# Mutations in an antibody Fv against an HPr domain-containing protein

The Fv covered a surface of the HPr domain-containing protein from Bacillus taeanensis formed mainly by the N-terminal strand and a helix near the C terminus. All structures and binding outcomes were computational predictions, and none was measured in the laboratory.

Target sequence: MELTTPCLMTKHFDHQKILKLVSKANQFDSYILIVLDQKLINAKSILSAAALNGITGQIRLRAKGTDSEQALETLKQICIEC

Starting Fv: VH: QVQLKESGPGLVAPSQSLSITCTVSGFSLTDATVNWVRQPPGKGLEWLGMIFGNGDTRYNSALKSRLSISKDNSKSQVFLKMNSLHTDDTARYYCARSLNLNMAYWGQGTTLTVSS VL: DIQMTQSPASLSASVGETVTITCRASGNIHVYLAWYQQKQGKSPQLLVYYADELEDGVPSRFSGSGSGTQYSLKINSLQPEDFGSYYCQHILNFPRTFGGGTKLEIK

Modelled complex:
Amino acid sequence: MELTTPCLMTKHFDHQKILKLVSKANQFDSYILIVLDQKLINAKSILSAAALNGITGQIRLRAKGTDSEQALETLKQICIEC
Amino acid sequence: QVQLKESGPGLVAPSQSLSITCTVSGFSLTDATVNWVRQPPGKGLEWLGMIFGNGDTRYNSALKSRLSISKDNSKSQVFLKMNSLHTDDTARYYCARSLNLNMAYWGQGTTLTVSS
Amino acid sequence: DIQMTQSPASLSASVGETVTITCRASGNIHVYLAWYQQKQGKSPQLLVYYADELEDGVPSRFSGSGSGTQYSLKINSLQPEDFGSYYCQHILNFPRTFGGGTKLEIK
């Protein structure tokens, strides 16, 4: 099942936040994408997620798999961290 | 068609334990989160807790010491257990399936009365 | 724990009127808010999720808005079937606290 949730960032992504996001995303079996301005970014790839550097505002998280809800619960908290 | 149905004892004495069963159809419990919510007569909704598809649980912190949520995936059943019942636990108890973190599908609810 | 303060607790209105129900969260919930309708004797039904997204099958006269700690549900041109109780719920984290509810009554 594919699920989606907003990821409202209170502060821009920096290098450490990107690493935390990628590290947490890799703890889940689900396929996890970040939707940024119609681009799809693999949340489990550091190279792909580097595109998040300096981004603020609303993006969306998309997850498909058996643990997709728990993945979205965990990852949205990273979005809102200060 | 997603369906949830609660069944429970109806009437229970104070200090005893409650067990309510949510029987689901139209989806697999391994693919979905099920929540428990209660509503005392004439009052609002209170979220009790949830169980994820992988079996992890979260509980309302005020009730955590008395609540247990479990499931049997093969029987399509989710269980709510609550011990040390008080008359304040009198309520209609609902199970509900989350979709996109929101409770989109609700059972009809079952009434529990805690009375001596 | 995040507390949800819903107002008004009770509201009387006539068919055809527009009404607004509000919720205030004790901390920023980042649009992680849902609205439910509960008709007398029935189970709650999801109306709005993520503050402003309508659940499939919900009439367009319902709309949600808000950000931060302040959220609203607006019902344009009330219909007879809209009378009942309305609840907000935050879904940011745990516990997933409900507001106290608003009873919308026919005037």

Numbering is sequential along each chain. Binder residues are marked HC (heavy chain) or LC (light chain), and unmarked residues belong to the target.

In the starting model, the HC loops met the helix at Glu69, Gln70, Glu73 and Lys76 and reached the strand at Thr4. The LC loops covered Thr4 to Pro6, Arg60 and the helix from Glu73 to Ile80. Each variant was compared with the parent sequence, the best design up to that point.

## Lysine in place of HC Arg97 and arginine in place of LC Tyr32

This variant gave a large loss in predicted affinity and could not be placed reliably on the target. HC Arg97 had only grazed Met1, whereas LC Tyr32 had hydrogen-bonded to the Pro6 backbone and packed against Pro6 and Lys76. Replacing that ring with a positive charge beside Lys76 was a plausible cause, although the pair did not isolate it.

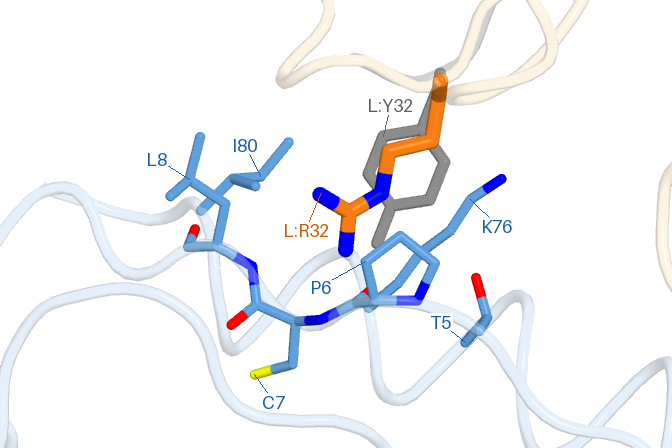
Arginine (orange) in place of LC Tyr32 (gray), laid onto the parent's pose, with target residues including Pro6, Lys76 and Ile80 in blue. In every panel, a dashed line is a polar contact in that particular model; the discussion ignores those that don't recur across predictions.

## Leucine in place of HC Asp31

The computed verdict on this CDR-H1 mutation was essentially unchanged binding. The aspartate had brushed Met1, Thr66 and Glu69, and the leucine packed against Thr66. That peripheral contact apparently added little, and the mutation was not kept.

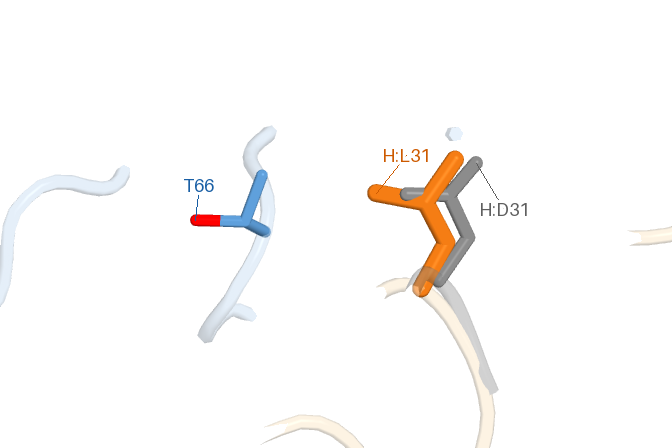
Leucine in place of HC Asp31, with Thr66.

## Glycine in place of HC Leu99

Checked in silico, this CDR-H3 mutation looked like an improvement. Both residues made only marginal contact with Met1 and Leu3, but the neighboring HC Ser98 gained a hydrogen bond to Glu69. Glycine permits backbone conformations that other residues disfavor and may have let the loop settle against the target. The variant became the parent sequence.

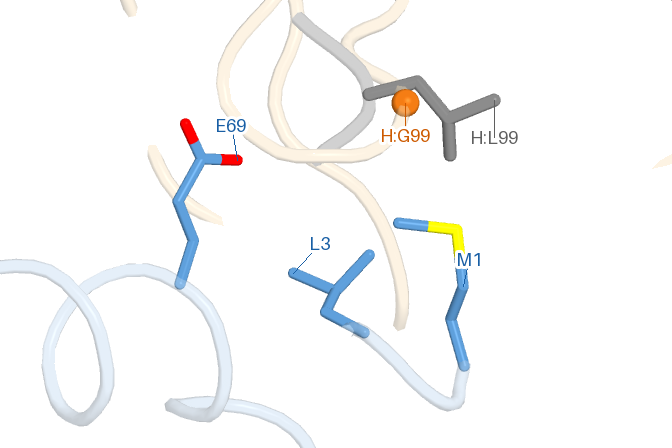
Glycine in place of HC Leu99, with Met1, Leu3 and Glu69.

## Lysine in place of HC Arg97

This variant was expected to bind on par with the parent and was not retained. Lysine preserved the positive charge and, like arginine, scarcely reached Met1. Although the parent had since changed, this tolerance implicated the arginine at LC position 32 in the earlier paired loss.

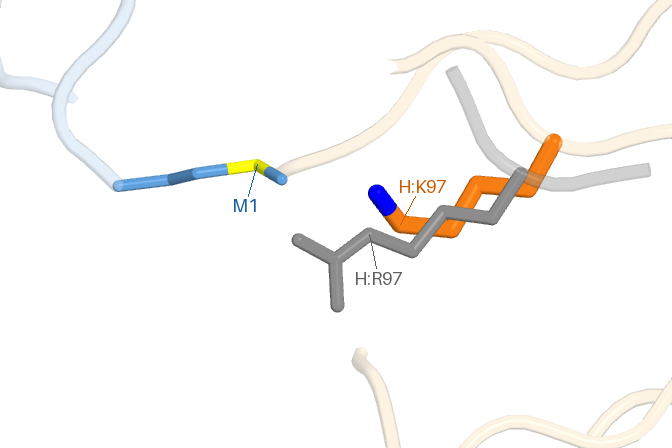
Lysine in place of HC Arg97, with Met1.

## Threonine in place of HC Ser98

This mutation reduced predicted affinity. Serine had hydrogen-bonded to Glu69, whereas threonine merely packed against it. Both carry a hydroxyl, so the added methyl group may have turned the donor away from the carboxylate.

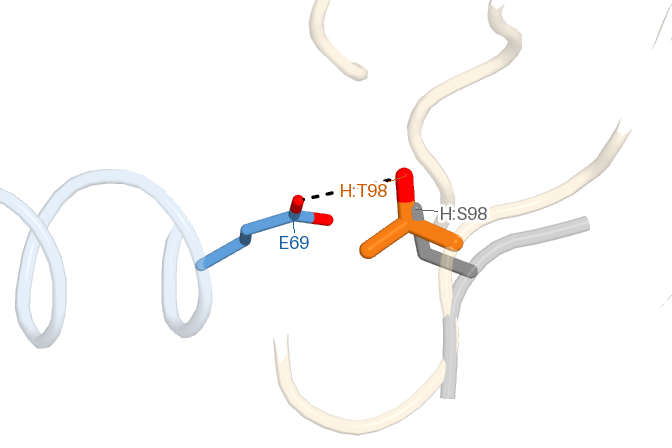
Threonine in place of HC Ser98, with Glu69.

## Phenylalanine in place of HC Asn100

The variant produced a large drop in modelled affinity. Asparagine had packed on Thr4 and hydrogen-bonded to its backbone, but the ring hardly engaged that residue. Packing of HC Leu101 on Lys76 and of LC Val31 on Leu8 also disappeared. The exposed strand backbone appeared to need a compact polar partner.

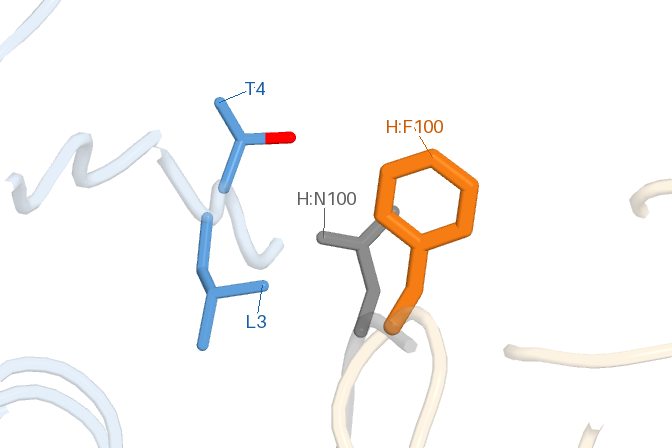
Phenylalanine in place of HC Asn100, with Leu3 and Thr4.

## Valine in place of HC Asn100

The predicted verdict was reduced binding, though less severely than with phenylalanine. Valine gave up the Thr4 hydrogen bond and packed on Leu3 and Thr5 as the pose shifted. Glu69 gained hydrogen bonds to the backbones of HC Thr33 and HC Gly53 but lost its bond to HC Ser98 and its packing with HC Thr33 and HC Leu101. The rearrangement apparently did not repay these losses.

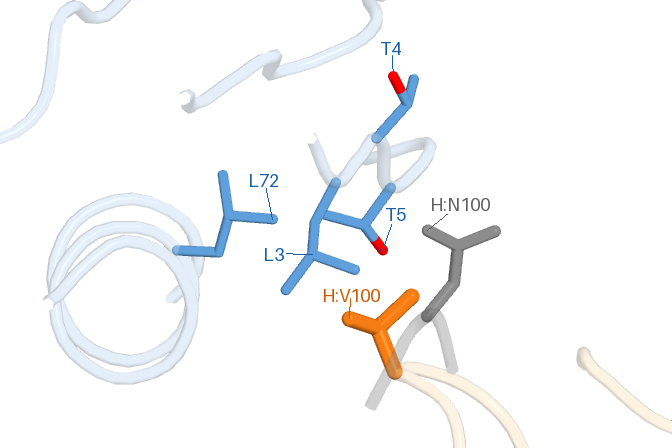
Valine in place of HC Asn100, with Leu3, Thr4, Thr5 and Leu72.

## Tryptophan in place of LC Tyr32

In silico, this CDR-L1 mutation improved binding. Tryptophan kept the Pro6 backbone hydrogen bond and the Lys76 packing, and it exchanged packing on Pro6 for contact with Cys7 and Ile80. It also hydrogen-bonded to Thr5, which LC Tyr50 ceased to do. The larger ring probably bridged strand and helix more fully, and it was carried forward.

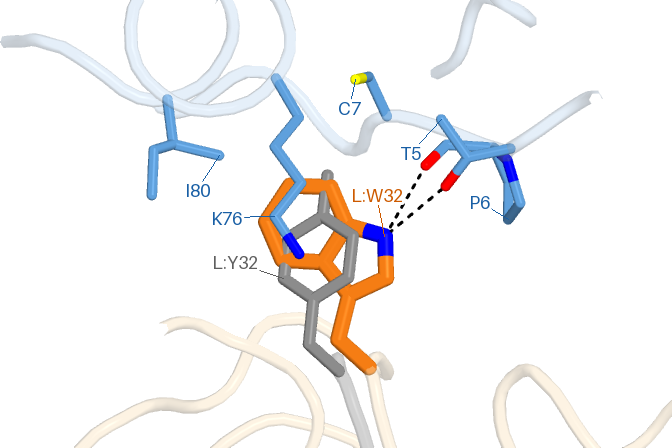
Tryptophan in place of LC Tyr32, with Thr5, Pro6, Cys7, Lys76 and Ile80.

## Alanine in place of HC Gly99

This variant was expected to bind much more weakly than the parent. Glycine had lightly touched Leu3, and alanine held no consistent contact. LC Tyr50 regained its Thr5 hydrogen bond but stopped packing on Thr4, and LC Val31 left Leu8. These changes hardly explained so large a loss, which suggested that even a methyl group strained the loop.

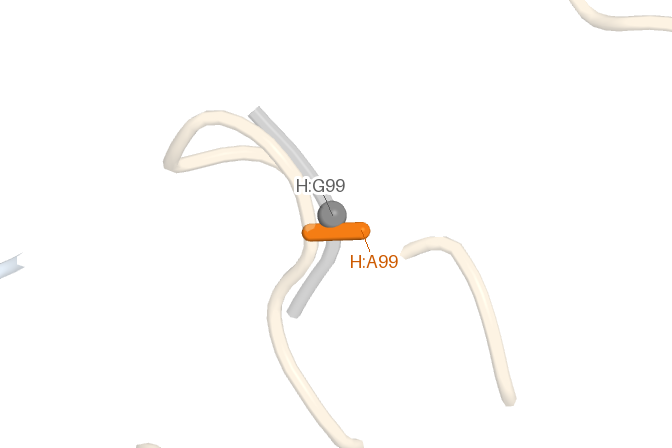
Alanine in place of HC Gly99, with no target residue near enough to be drawn.

## Tryptophan in place of LC Leu92

This CDR-L3 mutation sharply reduced predicted affinity, and no dependable binding pose emerged. The leucine's backbone had hydrogen-bonded to Lys76 and Gln77. A bulky indole may have been hard to accommodate against the helix, but without a reliable structure the cause remained uncertain.

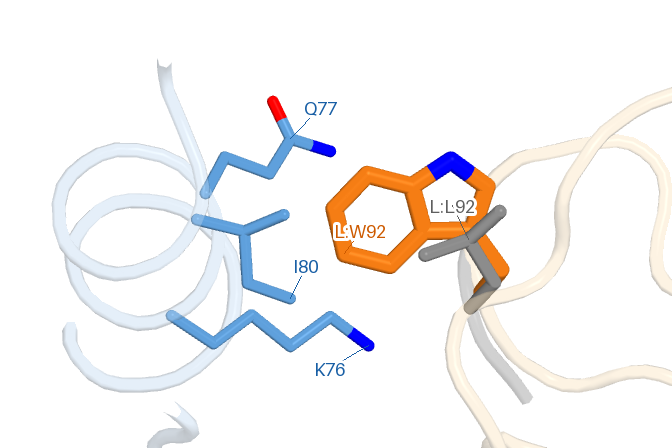
Tryptophan in place of LC Leu92, with Lys76, Gln77 and Ile80.

## Asparagine in place of HC Asp31 and tyrosine in place of LC Leu92

The pair gave a large loss in computed affinity, which the contacts did not explain. HC Asn31 packed on Thr66, previously only grazed, and LC Tyr92 kept both backbone hydrogen bonds while packing on Ile80. The earlier single mutations made the aromatic residue at LC position 92 the likelier cause, without establishing it.

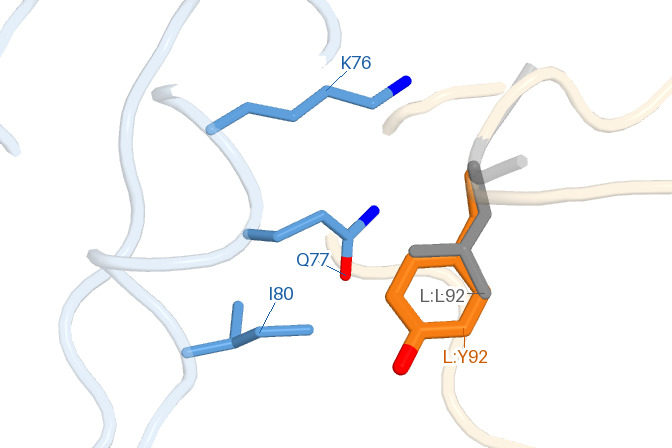
Tyrosine in place of LC Leu92, with Lys76, Gln77 and Ile80.

## Tyrosine in place of HC Phe52 and serine in place of LC Ile91

The modelled verdict on this pair was improved binding. HC Tyr52 packed on Glu69 and Gln70 as phenylalanine had, LC Ser91 kept the backbone hydrogen bond to Lys76, and HC Leu101 lost its packing on Glu69. The contacts thus offered no clear reason for the gain. Added hydroxyls may have suited this polar helix face, but neither mutation could be credited alone. Both entered the parent sequence.

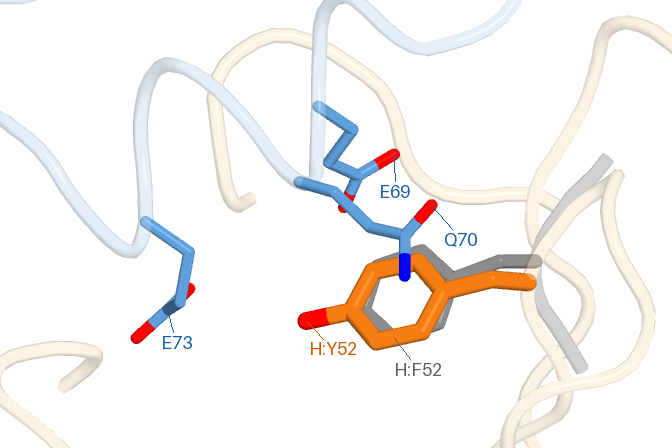
Tyrosine in place of HC Phe52, with Glu69, Gln70 and Glu73.

## Valine in place of HC Asn100 in the updated parent

Checked in silico on this background, valine again weakened binding. It traded the Thr4 backbone hydrogen bond for packing on Leu3, while LC Tyr50 recovered a bond to Thr5. The repeated loss supported the inference that nonpolar contact could not replace the asparagine's hydrogen bond.

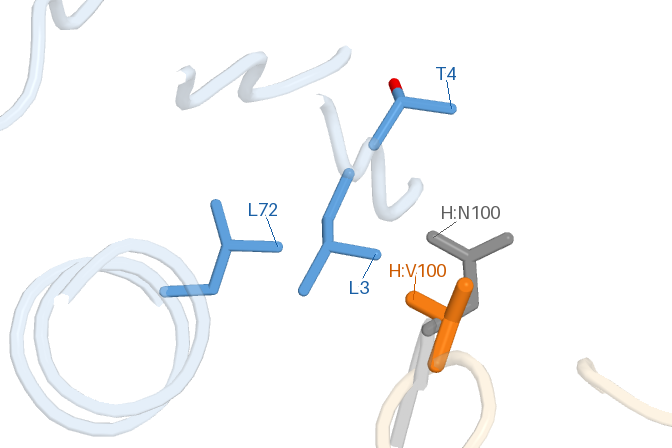
Valine in place of HC Asn100, with Leu3, Thr4 and Leu72.

## Serine in place of HC Thr30

This CDR-H1 variant was expected to bind about as well as the parent. Both residues lay at the rim with only faint contact to Thr66, so the methyl group presumably contributed little. Threonine was retained.

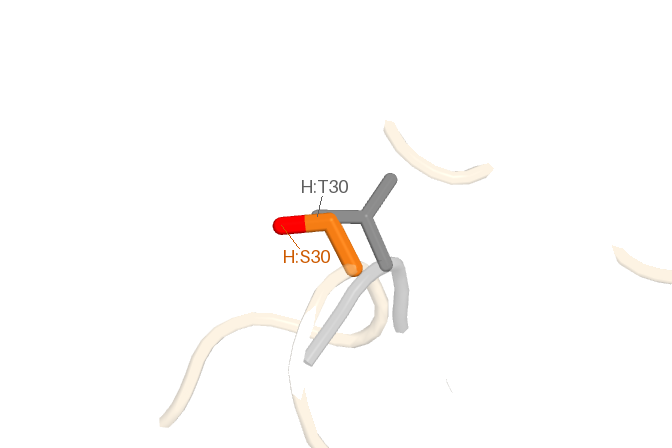
Serine in place of HC Thr30, with no target residue within drawing range.

## Alanine in place of HC Ser98 and tryptophan in place of LC Tyr50

These mutations greatly reduced predicted affinity. Alanine lost the hydrogen bond to Glu69. Tryptophan preserved packing on Thr4, Thr5 and Pro6 and added Arg60, but lost the bond to the Thr4 backbone. LC Trp32 also exchanged packing on Cys7 for Pro6, and LC Val31 left Leu8. Removing two hydrogen-bonding hydroxyls probably outweighed the added packing, although their shares could not be separated.

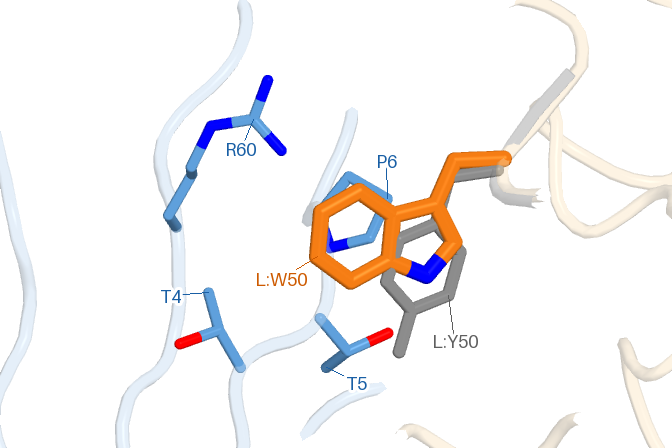
Tryptophan in place of LC Tyr50, with Thr4, Thr5, Pro6 and Arg60.

## Glutamate in place of both HC Asn54 and HC Gly99

The variant gave a loss in predicted affinity. HC Asn54 had hydrogen-bonded to Gln70, whereas glutamate packed on Asp67 and brought its negative charge near both Asp29 and Asp67. HC Glu99 only skimmed Met1, where glycine had skimmed Leu3 and Glu69. New packing of HC Asp56 on Gln70 and HC Leu101 on Glu69 did not compensate. The lost bond, charge repulsion and a less flexible loop could each have contributed.

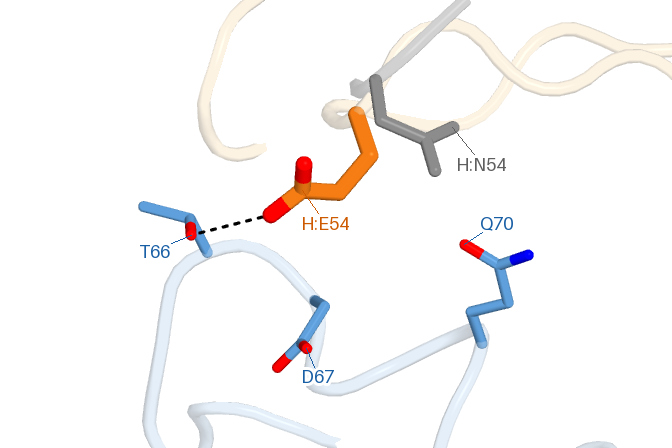
Glutamate in place of HC Asn54, with Thr66, Asp67 and Gln70.

## The resulting design

The best design carried HC Tyr52, HC Gly99, LC Trp32 and LC Ser91. It was predicted to bind far better than the starting Fv, and its interface was modelled with confidence.

Final Fv: VH: QVQLKESGPGLVAPSQSLSITCTVSGFSLTDATVNWVRQPPGKGLEWLGMIYGNGDTRYNSALKSRLSISKDNSKSQVFLKMNSLHTDDTARYYCARSGNLNMAYWGQGTTLTVSS VL: DIQMTQSPASLSASVGETVTITCRASGNIHVWLAWYQQKQGKSPQLLVYYADELEDGVPSRFSGSGSGTQYSLKINSLQPEDFGSYYCQHSLNFPRTFGGGTKLEIK

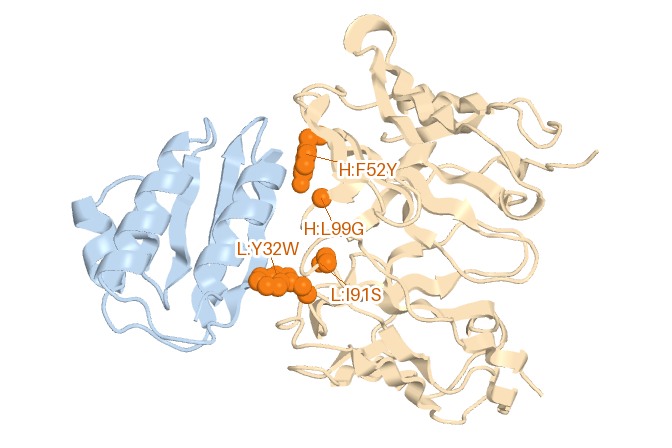
The final complex, with the target in pale blue, the Fv in pale orange and the mutated side chains as orange spheres.

## What the predictions favored at this surface

Along the N-terminal strand, the predictions favored hydrogen-bonding partners for the exposed backbone, with HC Asn100 and LC Tyr50 both engaging Thr4. They also favored a large aromatic residue, LC Trp32, that bonded to Thr5 and Pro6 and packed across Cys7, Lys76 and Ile80.

On the helix, the preferred design offered small hydroxyl side chains to Glu69 (HC Thr33 and HC Ser98), polar partners to Gln70 (HC Asn54 and HC Asp56) and a ring over both (HC Tyr52). The backbone of LC Ser91 bonded to Lys76, and that of LC Leu92 to Lys76 and Gln77. Salt bridges from LC Arg96 to Glu73 and from LC Glu53 to Arg60 were present in both the starting and final designs but were not tested. Glycine was preferred at HC position 99, probably for loop shape, while HC positions 30, 31 and 97 offered little to gain.

The predictions disfavored nonpolar residues at HC position 100, threonine at HC position 98, a side chain at HC position 99 and tryptophan at LC position 92. With less certainty, because the evidence came from paired mutations, they also argued against arginine at LC position 32, tyrosine at LC position 92, tryptophan at LC position 50 and added negative charge near Asp29 and Asp67.